Ribosomal protein L23a is a component of the large ribosomal subunit. The target here was a sequence of this protein from placental mammals (Boreoeutheria), possibly a single domain. The site combined a stretch of strand, neighbouring helices and the C-terminal tail, and the binder was a 125-residue nanobody.

Target sequence: MKKIEDNNTLVFIVDVKANKHQIKQTVKKLYDIDVAKVNTLIRPDGEKKAYVQLAPDYDALDVANKIGII

Starting binder sequence: QVQLQESGGGLVQAGGSLRLSCAASGRTIDDLVIGWFRKAPGKEREFVAAIIVASDLAYYADSVKGRFAFSRDNAKNTVYLQMNSLKPEDTAVYYCVALLLVITDSGLPKVKKYWGQGTQVTVSS

Predicted complex (target, then binder):
Amino acid sequence: MKKIEDNNTLVFIVDVKANKHQIKQTVKKLYDIDVAKVNTLIRPDGEKKAYVQLAPDYDALDVANKIGII
Amino acid sequence: QVQLQESGGGLVQAGGSLRLSCAASGRTIDDLVIGWFRKAPGKEREFVAAIIVASDLAYYADSVKGRFAFSRDNAKNTVYLQMNSLKPEDTAVYYCVALLLVITDSGLPKVKKYWGQGTQVTVSS
């Protein structure tokens, strides 16, 4: 059953050398979640951010559990 | 690296409202997952609510759904928790927590947690 979630997107701080494919595989492996899309942004200070959009059928509470909020 | 300052606690009668604030410094709240936990005397700390700030995606414990709601003020780098229809069982010290999700160059995942000092909420019957 789908949850209605706006953007269902996590933000990660990543190494500037990491590409979208590496980030996607790491998140899948680490958190056992399906990743729909990864976008990256490098800030002027050199820090790289990854916006990791999850598959739309994920349960919001399950995601909160997997990242350790609960 | 991230510092949190809670405010907005106090004494309120049952049925009343309070708005808790979690002001962050050191990093934009858009990089963070912000959560609230509460600790009552003689009880274990329990999850109250959390928000993935960048996506405006919020989660609430069943005990507070429909009564508590997140909002934000980007200019103040602050997340708010509006608490309505308060009950005596909501009495606790409320702690704000920030999570920063990191993947290092060695590919190791890290979740950095930053805690506030807590703000007391007391709901009288």

Every structure and outcome below reflects a computed prediction of the interface, not a laboratory measurement. Residues are numbered sequentially along each chain rather than by an antibody scheme.

Initially, Leu101 and Ile103 in the binder's CDR3 loop formed backbone hydrogen bonds with target Ile13 and Asp15. CDR1 supplied salt bridges, and CDR2 lay against target residues 8 to 10. Each mutant was made from the working design, the best binder up to that point, and only improvements were carried forward.

## Position 102

Changing valine 102 to phenylalanine in CDR3 was predicted to be neutral for binding. Valine had grazed target Phe12 and Ile13, and the larger ring rested on Ile13. Losses elsewhere, including the salt bridge from binder Asp31 to target Arg43, may have offset this packing.

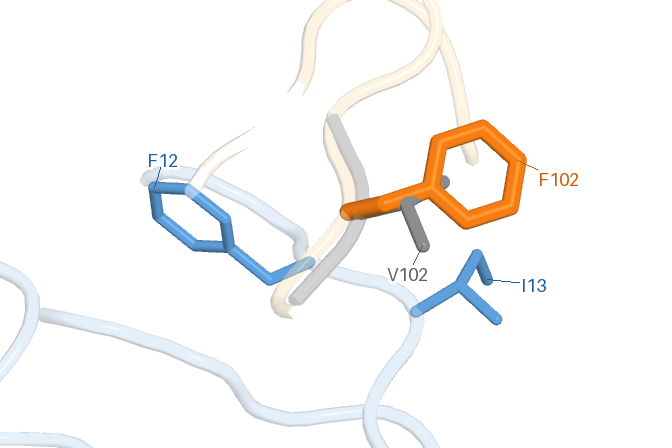
Valine 102 to phenylalanine beside target Phe12 and Ile13, with the old side chain gray, the new one orange and target residues blue. Dashes in these pictures mark polar contacts in a single prediction; the discussion ignores those that don't recur across predictions.

## Positions 33 and 100

Valine 33 to methionine in CDR1, with leucine 100 to aspartate in CDR3, greatly weakened predicted binding. The original residues had covered target Ile69 and Ile13, respectively, and the mutant could not be placed reliably. A charge against a nonpolar strand residue, or a longer side chain crowding the tail, could have been responsible.

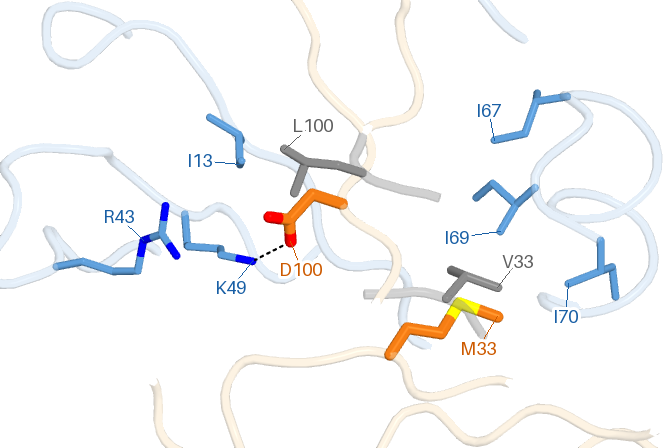
Valine 33 to methionine and leucine 100 to aspartate, with target Ile13, Ile67, Ile69 and Ile70.

## Positions 101 and 104

For leucine 101 to tyrosine and threonine 104 to histidine, both in CDR3, the prediction was unaltered binding. Tyrosine kept the contacts with target Phe12 and Ile13, exchanged Leu10 for Tyr31 and Ile67, and hydrogen-bonded to the Ile67 backbone. The histidine found no lasting partner, and binder Lys113 lost its bond to target Gly68. An aromatic ring apparently fitted at 101 without net benefit.

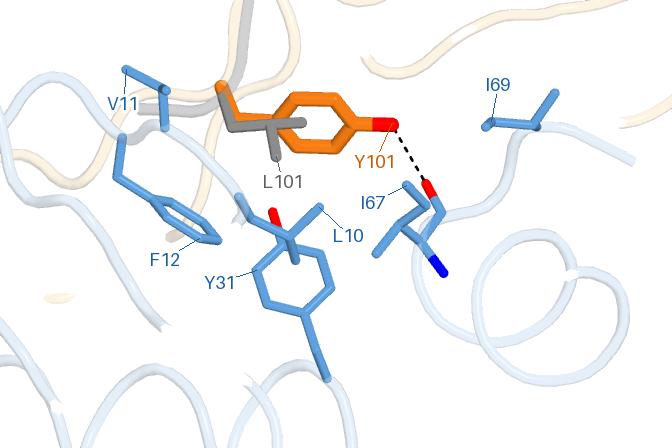
Leucine 101 to tyrosine among target Leu10, Phe12, Tyr31 and Ile67.

## Position 54

Alanine 54 to valine in CDR2 made the binder's predicted hold on the target tighter. Alanine had scarcely reached target Val11, whereas valine packed against it. The two added methyl groups probably filled a gap over the strand, outweighing the loss of the salt bridge between binder Asp31 and target Arg43. This mutant became the working design.

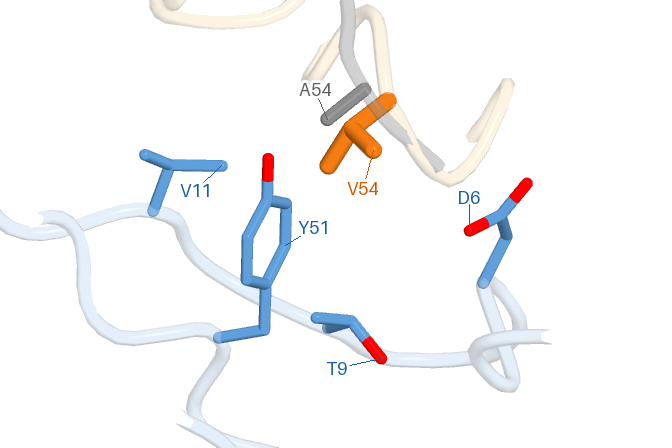
Alanine 54 to valine near target Thr9, Val11 and Tyr51.

## Positions 33, 107 and 109

With valine 33 to isoleucine, glycine 107 to leucine and proline 109 to isoleucine, the computed verdict was improvement. In CDR3, proline had touched target Leu30 and Tyr31, and isoleucine added Phe12, Thr26 and Val27. Binder Leu107 reached target Gln22, and binder Ile103 gained target Ile23, while position 33 loosened its contact with target Ile69. Fuller nonpolar coverage of the helix was a plausible cause, although no change was tested alone. All three were kept.

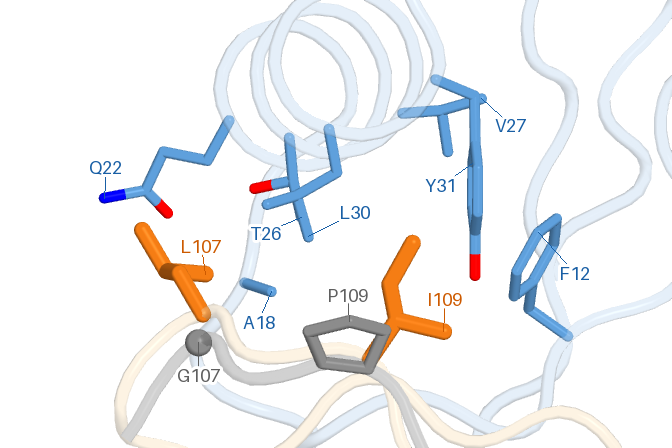
Proline 109 to isoleucine and glycine 107 to leucine, with target Phe12, Gln22, Thr26, Val27, Leu30 and Tyr31.

## Positions 100 and 105

Introduced together into CDR3, leucine 100 to isoleucine and aspartate 105 to glycine were neutral for modelled binding. Either isomer at 100 covered target Ile13. Glycine removed a negative charge beside target Asp15 but also most of the packing there, so the effects may have cancelled.

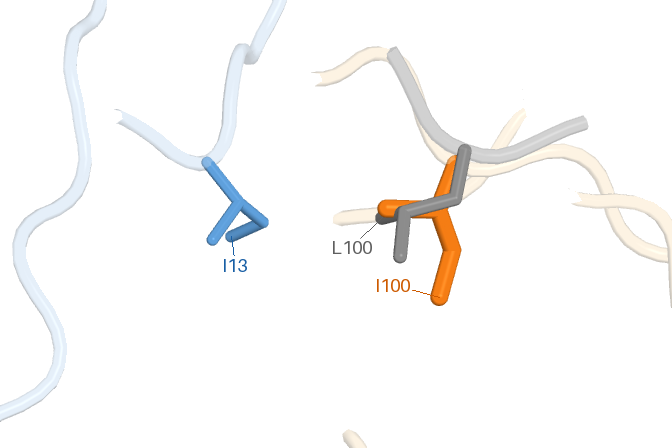
Leucine 100 to isoleucine beside target Ile13.

## Positions 33, 54 and 55

Isoleucine 33 to valine, valine 54 to threonine and serine 55 to histidine left predicted binding as it was. Valine at 33 met target Ile67, and threonine, shaped much like the valine it replaced, stayed on target Val11 but lost Tyr51. Histidine replaced serine's hydrogen bonds to the backbone of target Asp6 and Thr9 with packing. The result suggested that isoleucine at 33 was dispensable.

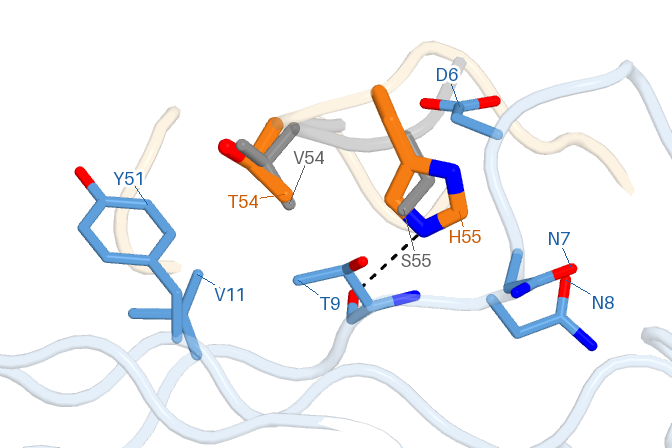
Serine 55 to histidine and valine 54 to threonine, with target Asp6, Asn8, Thr9, Val11 and Tyr51.

## Positions 31 and 101

The prediction for aspartate 31 to serine with leucine 101 to asparagine was impaired binding. In CDR1, salt bridges to target Arg43 and Lys49 gave way to a hydrogen bond to Lys49, although binder Asp30 took up a bridge to that lysine. Asparagine kept the backbone pairing with target Ile13 but lost Leu10 and set a polar amide against Phe12. Either poorer charge pairing or reduced hydrophobic burial could have explained the decline.

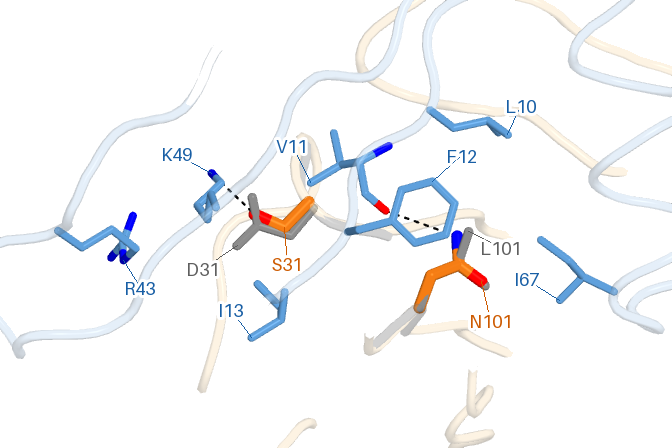
Leucine 101 to asparagine and aspartate 31 to serine, with target Leu10, Phe12, Ile13, Arg43 and Lys49.

## Histidine at position 59

Tyrosine 59 to histidine in CDR2 made predicted binding neither tighter nor looser. The smaller ring lay on target Leu61 and Ile70 as tyrosine had, which suggested that the hydroxyl contributed little.

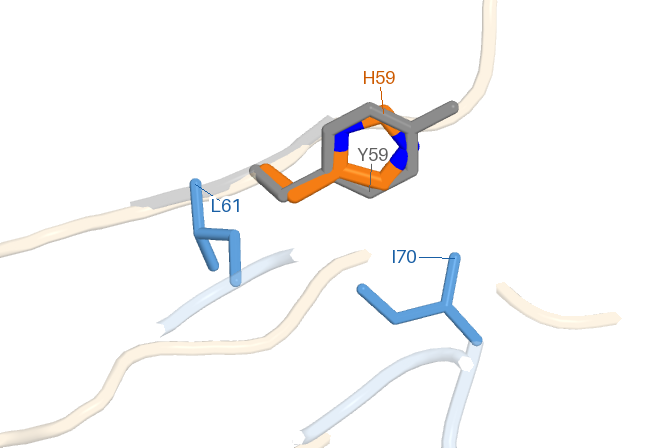
Tyrosine 59 to histidine beside target Leu61 and Ile70.

## Leucine at position 59

When tyrosine 59 was changed to leucine, the computed verdict was no change. Leucine also covered target Leu61 and Ile70, so this patch seemed to need only moderate uncharged bulk, aromatic or otherwise.

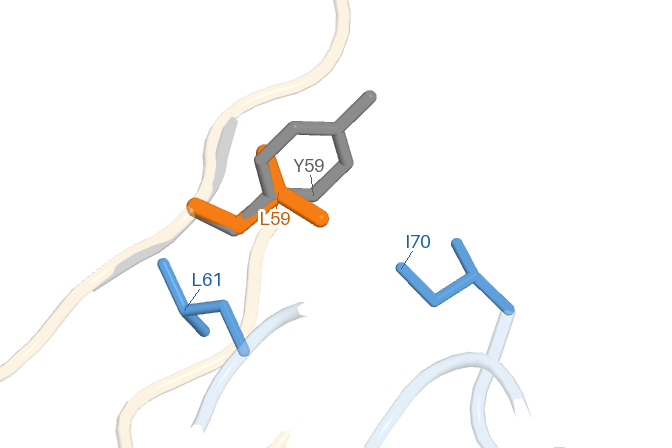
Tyrosine 59 to leucine beside target Leu61 and Ile70.

## Positions 59 and 101

Tyrosine 59 to glutamate, combined with leucine 101 to arginine, was a predicted setback. Glutamate gained a hydrogen bond to target Asn65, but lost Ile70 and approached the like-charged Asp62. Arginine kept target Phe12 and the backbone pairing while exchanging Leu10 for Ala64. Both changes brought charge onto largely nonpolar surface, where shedding water was probably costly.

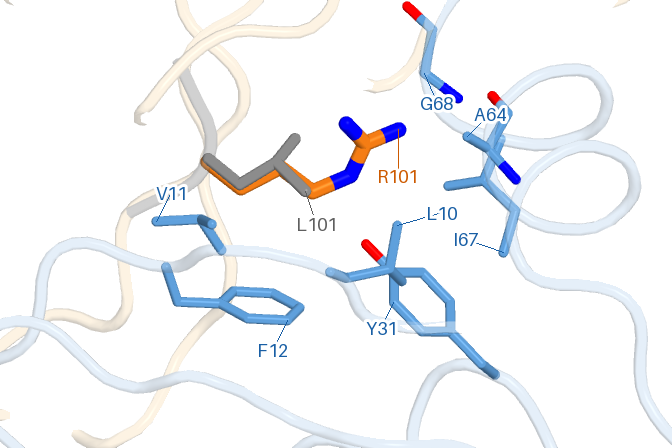
Leucine 101 to arginine among target Leu10, Phe12, Tyr31, Ala64 and Ile67.

## Positions 58 and 109

Alanine 58 to threonine and isoleucine 109 to valine left expected binding about the same. Position 58 in CDR2 went from brushing target Leu61 to having no stable partner. Valine gave up target Thr26 and Val27 but retained Phe12, Leu30 and Tyr31, which may therefore have been the more useful contacts.

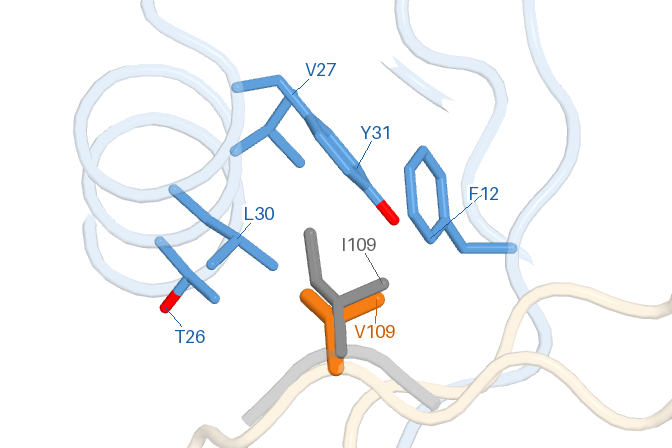
Isoleucine 109 to valine, with target Phe12, Thr26, Val27, Leu30 and Tyr31.

## Position 55

For serine 55 to asparagine, the calculation gave unaltered binding. This CDR2 position still hydrogen-bonded to the backbone of target Thr9, while its bond to Asp6 shifted to Asn7. Either small polar side chain appeared able to satisfy this stretch of backbone.

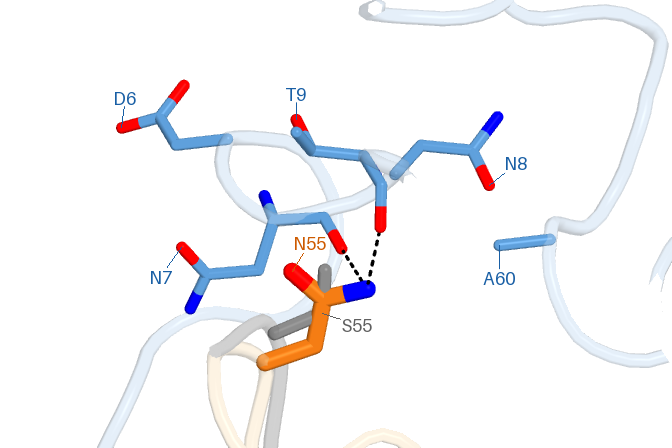
Serine 55 to asparagine near target Asp6, Asn7, Asn8 and Thr9.

## Positions 31, 101 and 103

Aspartate 31 to phenylalanine, leucine 101 to isoleucine and isoleucine 103 to phenylalanine made predicted binding far weaker. No dependable arrangement of the complex emerged, so the cause could only be inferred. Phenylalanine at 31 could not form the former salt bridges. Altered branching at 101, or a bulky ring where binder Ile103 had fitted among target Phe12, Val14, Ile23 and Thr26, might also have disrupted the backbone pairing.

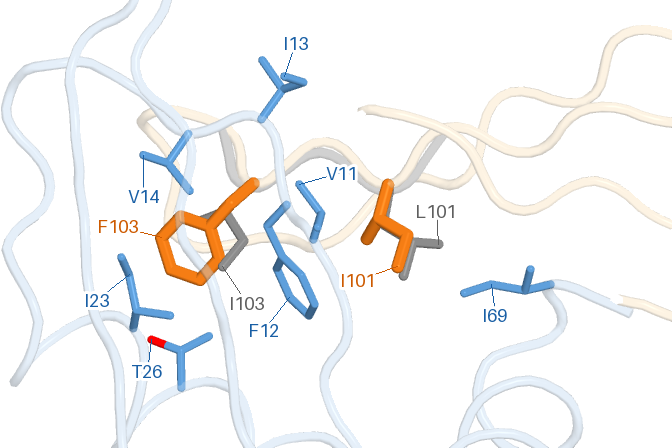
Isoleucine 103 to phenylalanine and leucine 101 to isoleucine, with target Phe12, Ile13, Val14, Ile23 and Thr26.

## Positions 111 and 113

With valine 111 to glutamate and lysine 113 to phenylalanine in CDR3, the computed result was an improvement. Glutamate preserved the packing on target Ile67 and added a hydrogen bond to Tyr31. Lysine had only skimmed target Gly68, whereas phenylalanine covered Ile67 and Ile69, and binder Val97 also came to rest on target Ile69. The pair plausibly matched a polar group to the tyrosine and a nonpolar ring to the isoleucines. Both changes entered the working design.

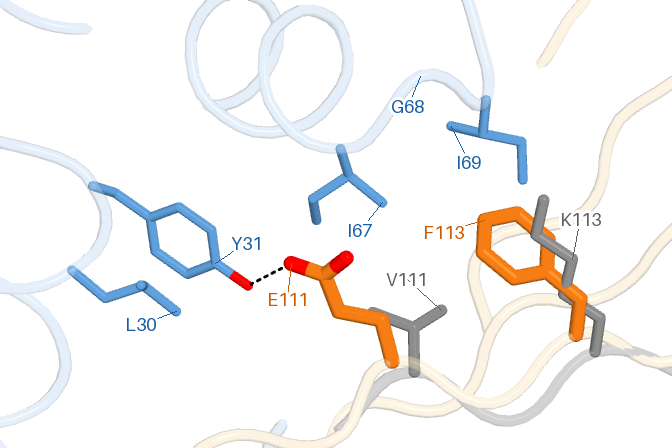
Valine 111 to glutamate and lysine 113 to phenylalanine, with target Tyr31, Ile67, Gly68 and Ile69.

## Positions 30, 105 and 106

Aspartate 30 to glutamate, aspartate 105 to proline and serine 106 to asparagine were together a predicted improvement, and were carried forward. The contacts did not readily explain this. Position 30 still only grazed target Val11, position 106 had no stable partner, and binder Ile103 lost its backbone bond to target Asp15. Proline did remove the like charge near Asp15 while, unlike the earlier glycine, preserving the packing, and it may have stiffened CDR3.

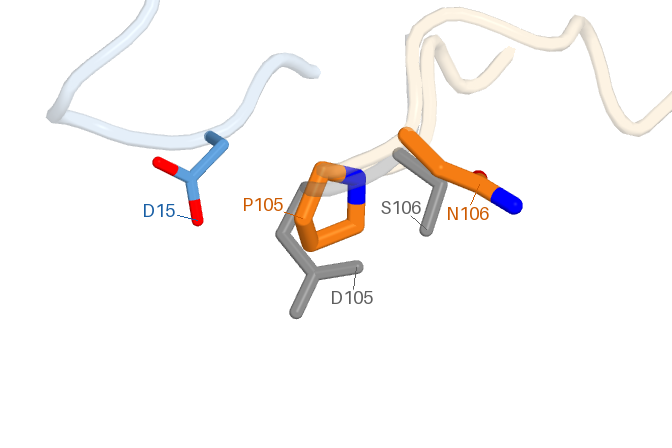
Aspartate 105 to proline and serine 106 to asparagine near target Asp15.

## Positions 35, 97 and 103

Glycine 35 to aspartate, valine 97 to isoleucine and isoleucine 103 to asparagine sharply weakened predicted binding, and left the binder's placement uncertain. Positions 35 and 97 had faced target Ile69, where added charge or bulk may have been unwelcome. Asparagine at 103 would have put a polar group into the mostly hydrophobic pocket between the target's strand and helix.

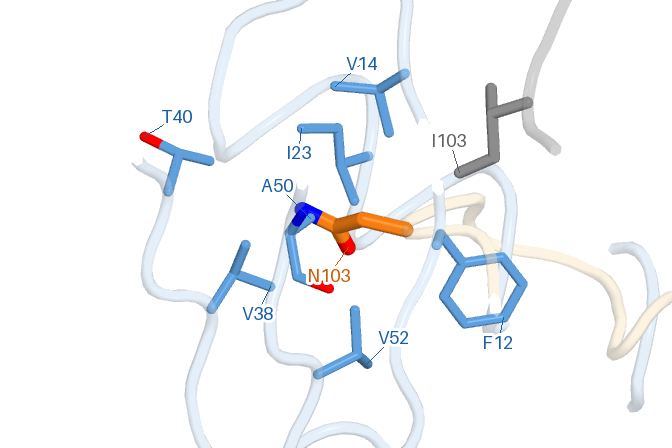
Isoleucine 103 to asparagine, laid onto the earlier design's pose, with target Phe12, Val14 and Ile23.

## Positions 30, 99 and 113

For glutamate 30 to alanine, leucine 99 to isoleucine and phenylalanine 113 to proline, the prediction was impaired binding. Position 30 remained marginal. In CDR3, isoleucine at 99 lost target Ile67, and proline lost both Ile67 and Ile69. Binder Ala50 and Val97 also parted from target Ile70 and Ile69, respectively, so uncovering the hydrophobic tail was the likely cause.

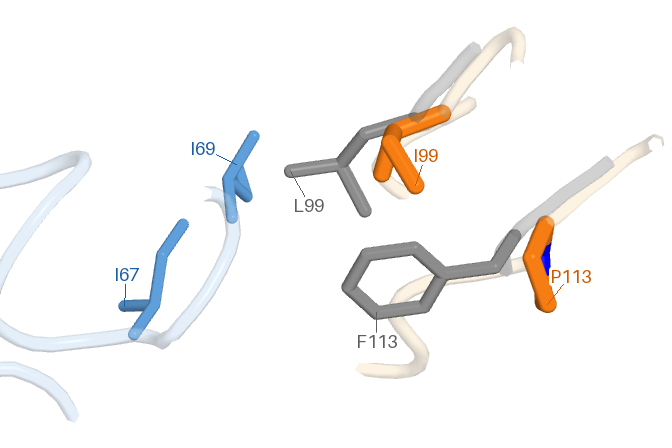
Leucine 99 to isoleucine and phenylalanine 113 to proline beside target Ile67 and Ile69.

## Positions 101, 107 and 111

Leucine 101 to arginine, leucine 107 to methionine and glutamate 111 to alanine made the modelled hold on the target far weaker. Methionine stayed on target Gln22, but alanine lost Tyr31 and Ile67, and packing on target Leu61, Ile69 and Ile70 thinned elsewhere. Arginine gained hydrogen bonds to target Tyr31 and the Ile67 backbone. These apparently could not repay the lost contacts and the likely cost of burying its charge.

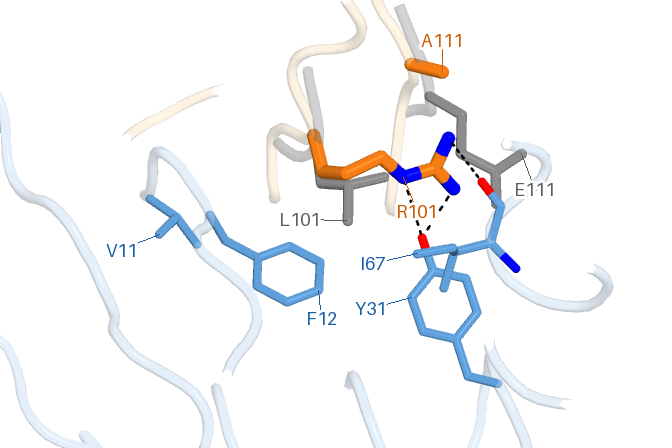
Leucine 101 to arginine and glutamate 111 to alanine, with target Phe12, Tyr31 and Ile67.

## The resulting design

The best design was the mutant made at positions 30, 105 and 106. It differed from the start by Glu30, Ile33, Val54, Pro105, Asn106, Leu107, Ile109, Glu111 and Phe113. Its predicted binding was far better, and its interface was modelled with confidence.

Final binder sequence: QVQLQESGGGLVQAGGSLRLSCAASGRTIEDLIIGWFRKAPGKEREFVAAIIVVSDLAYYADSVKGRFAFSRDNAKNTVYLQMNSLKPEDTAVYYCVALLLVITPNLLIKEKFYWGQGTQVTVSS

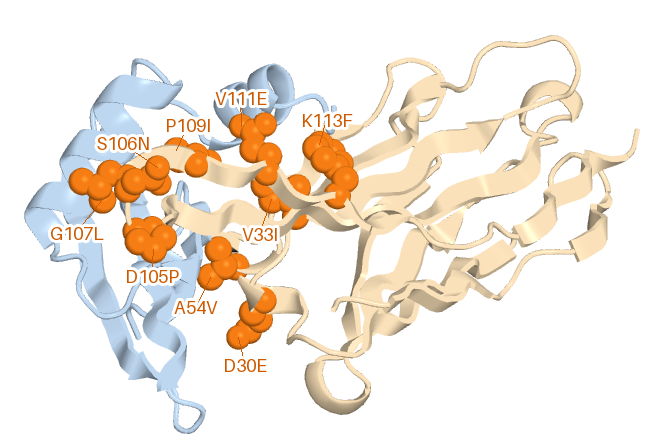
The final complex, with the target pale blue, the binder pale orange and side chains that differ from the start as orange spheres.

Overall, the predictions favoured a CDR3 that paired its backbone with target Ile13 and covered the surrounding surface with nonpolar side chains. Binder position 101 accepted leucine or tyrosine against target Phe12, and isoleucine was best retained at 103, although its replacements always came with other changes. Leucine at 107 and isoleucine or valine at 109 suited the helix. Binder Leu99 and Phe113 covered target Ile67 and Ile69, while binder Glu111 offered target Tyr31 a hydrogen bond.

Outside CDR3, the predictions favoured a small branched residue at binder position 54 and an acidic one at 31, facing target Lys49. They tolerated several polar residues at 55 and several uncharged ones at 59. They disfavoured combinations that put charge at 35, 59, 100 or 101, placed asparagine at 101 or 103, reshaped those two anchors together, or withdrew packing from the target's tail, even when new hydrogen bonds formed in exchange.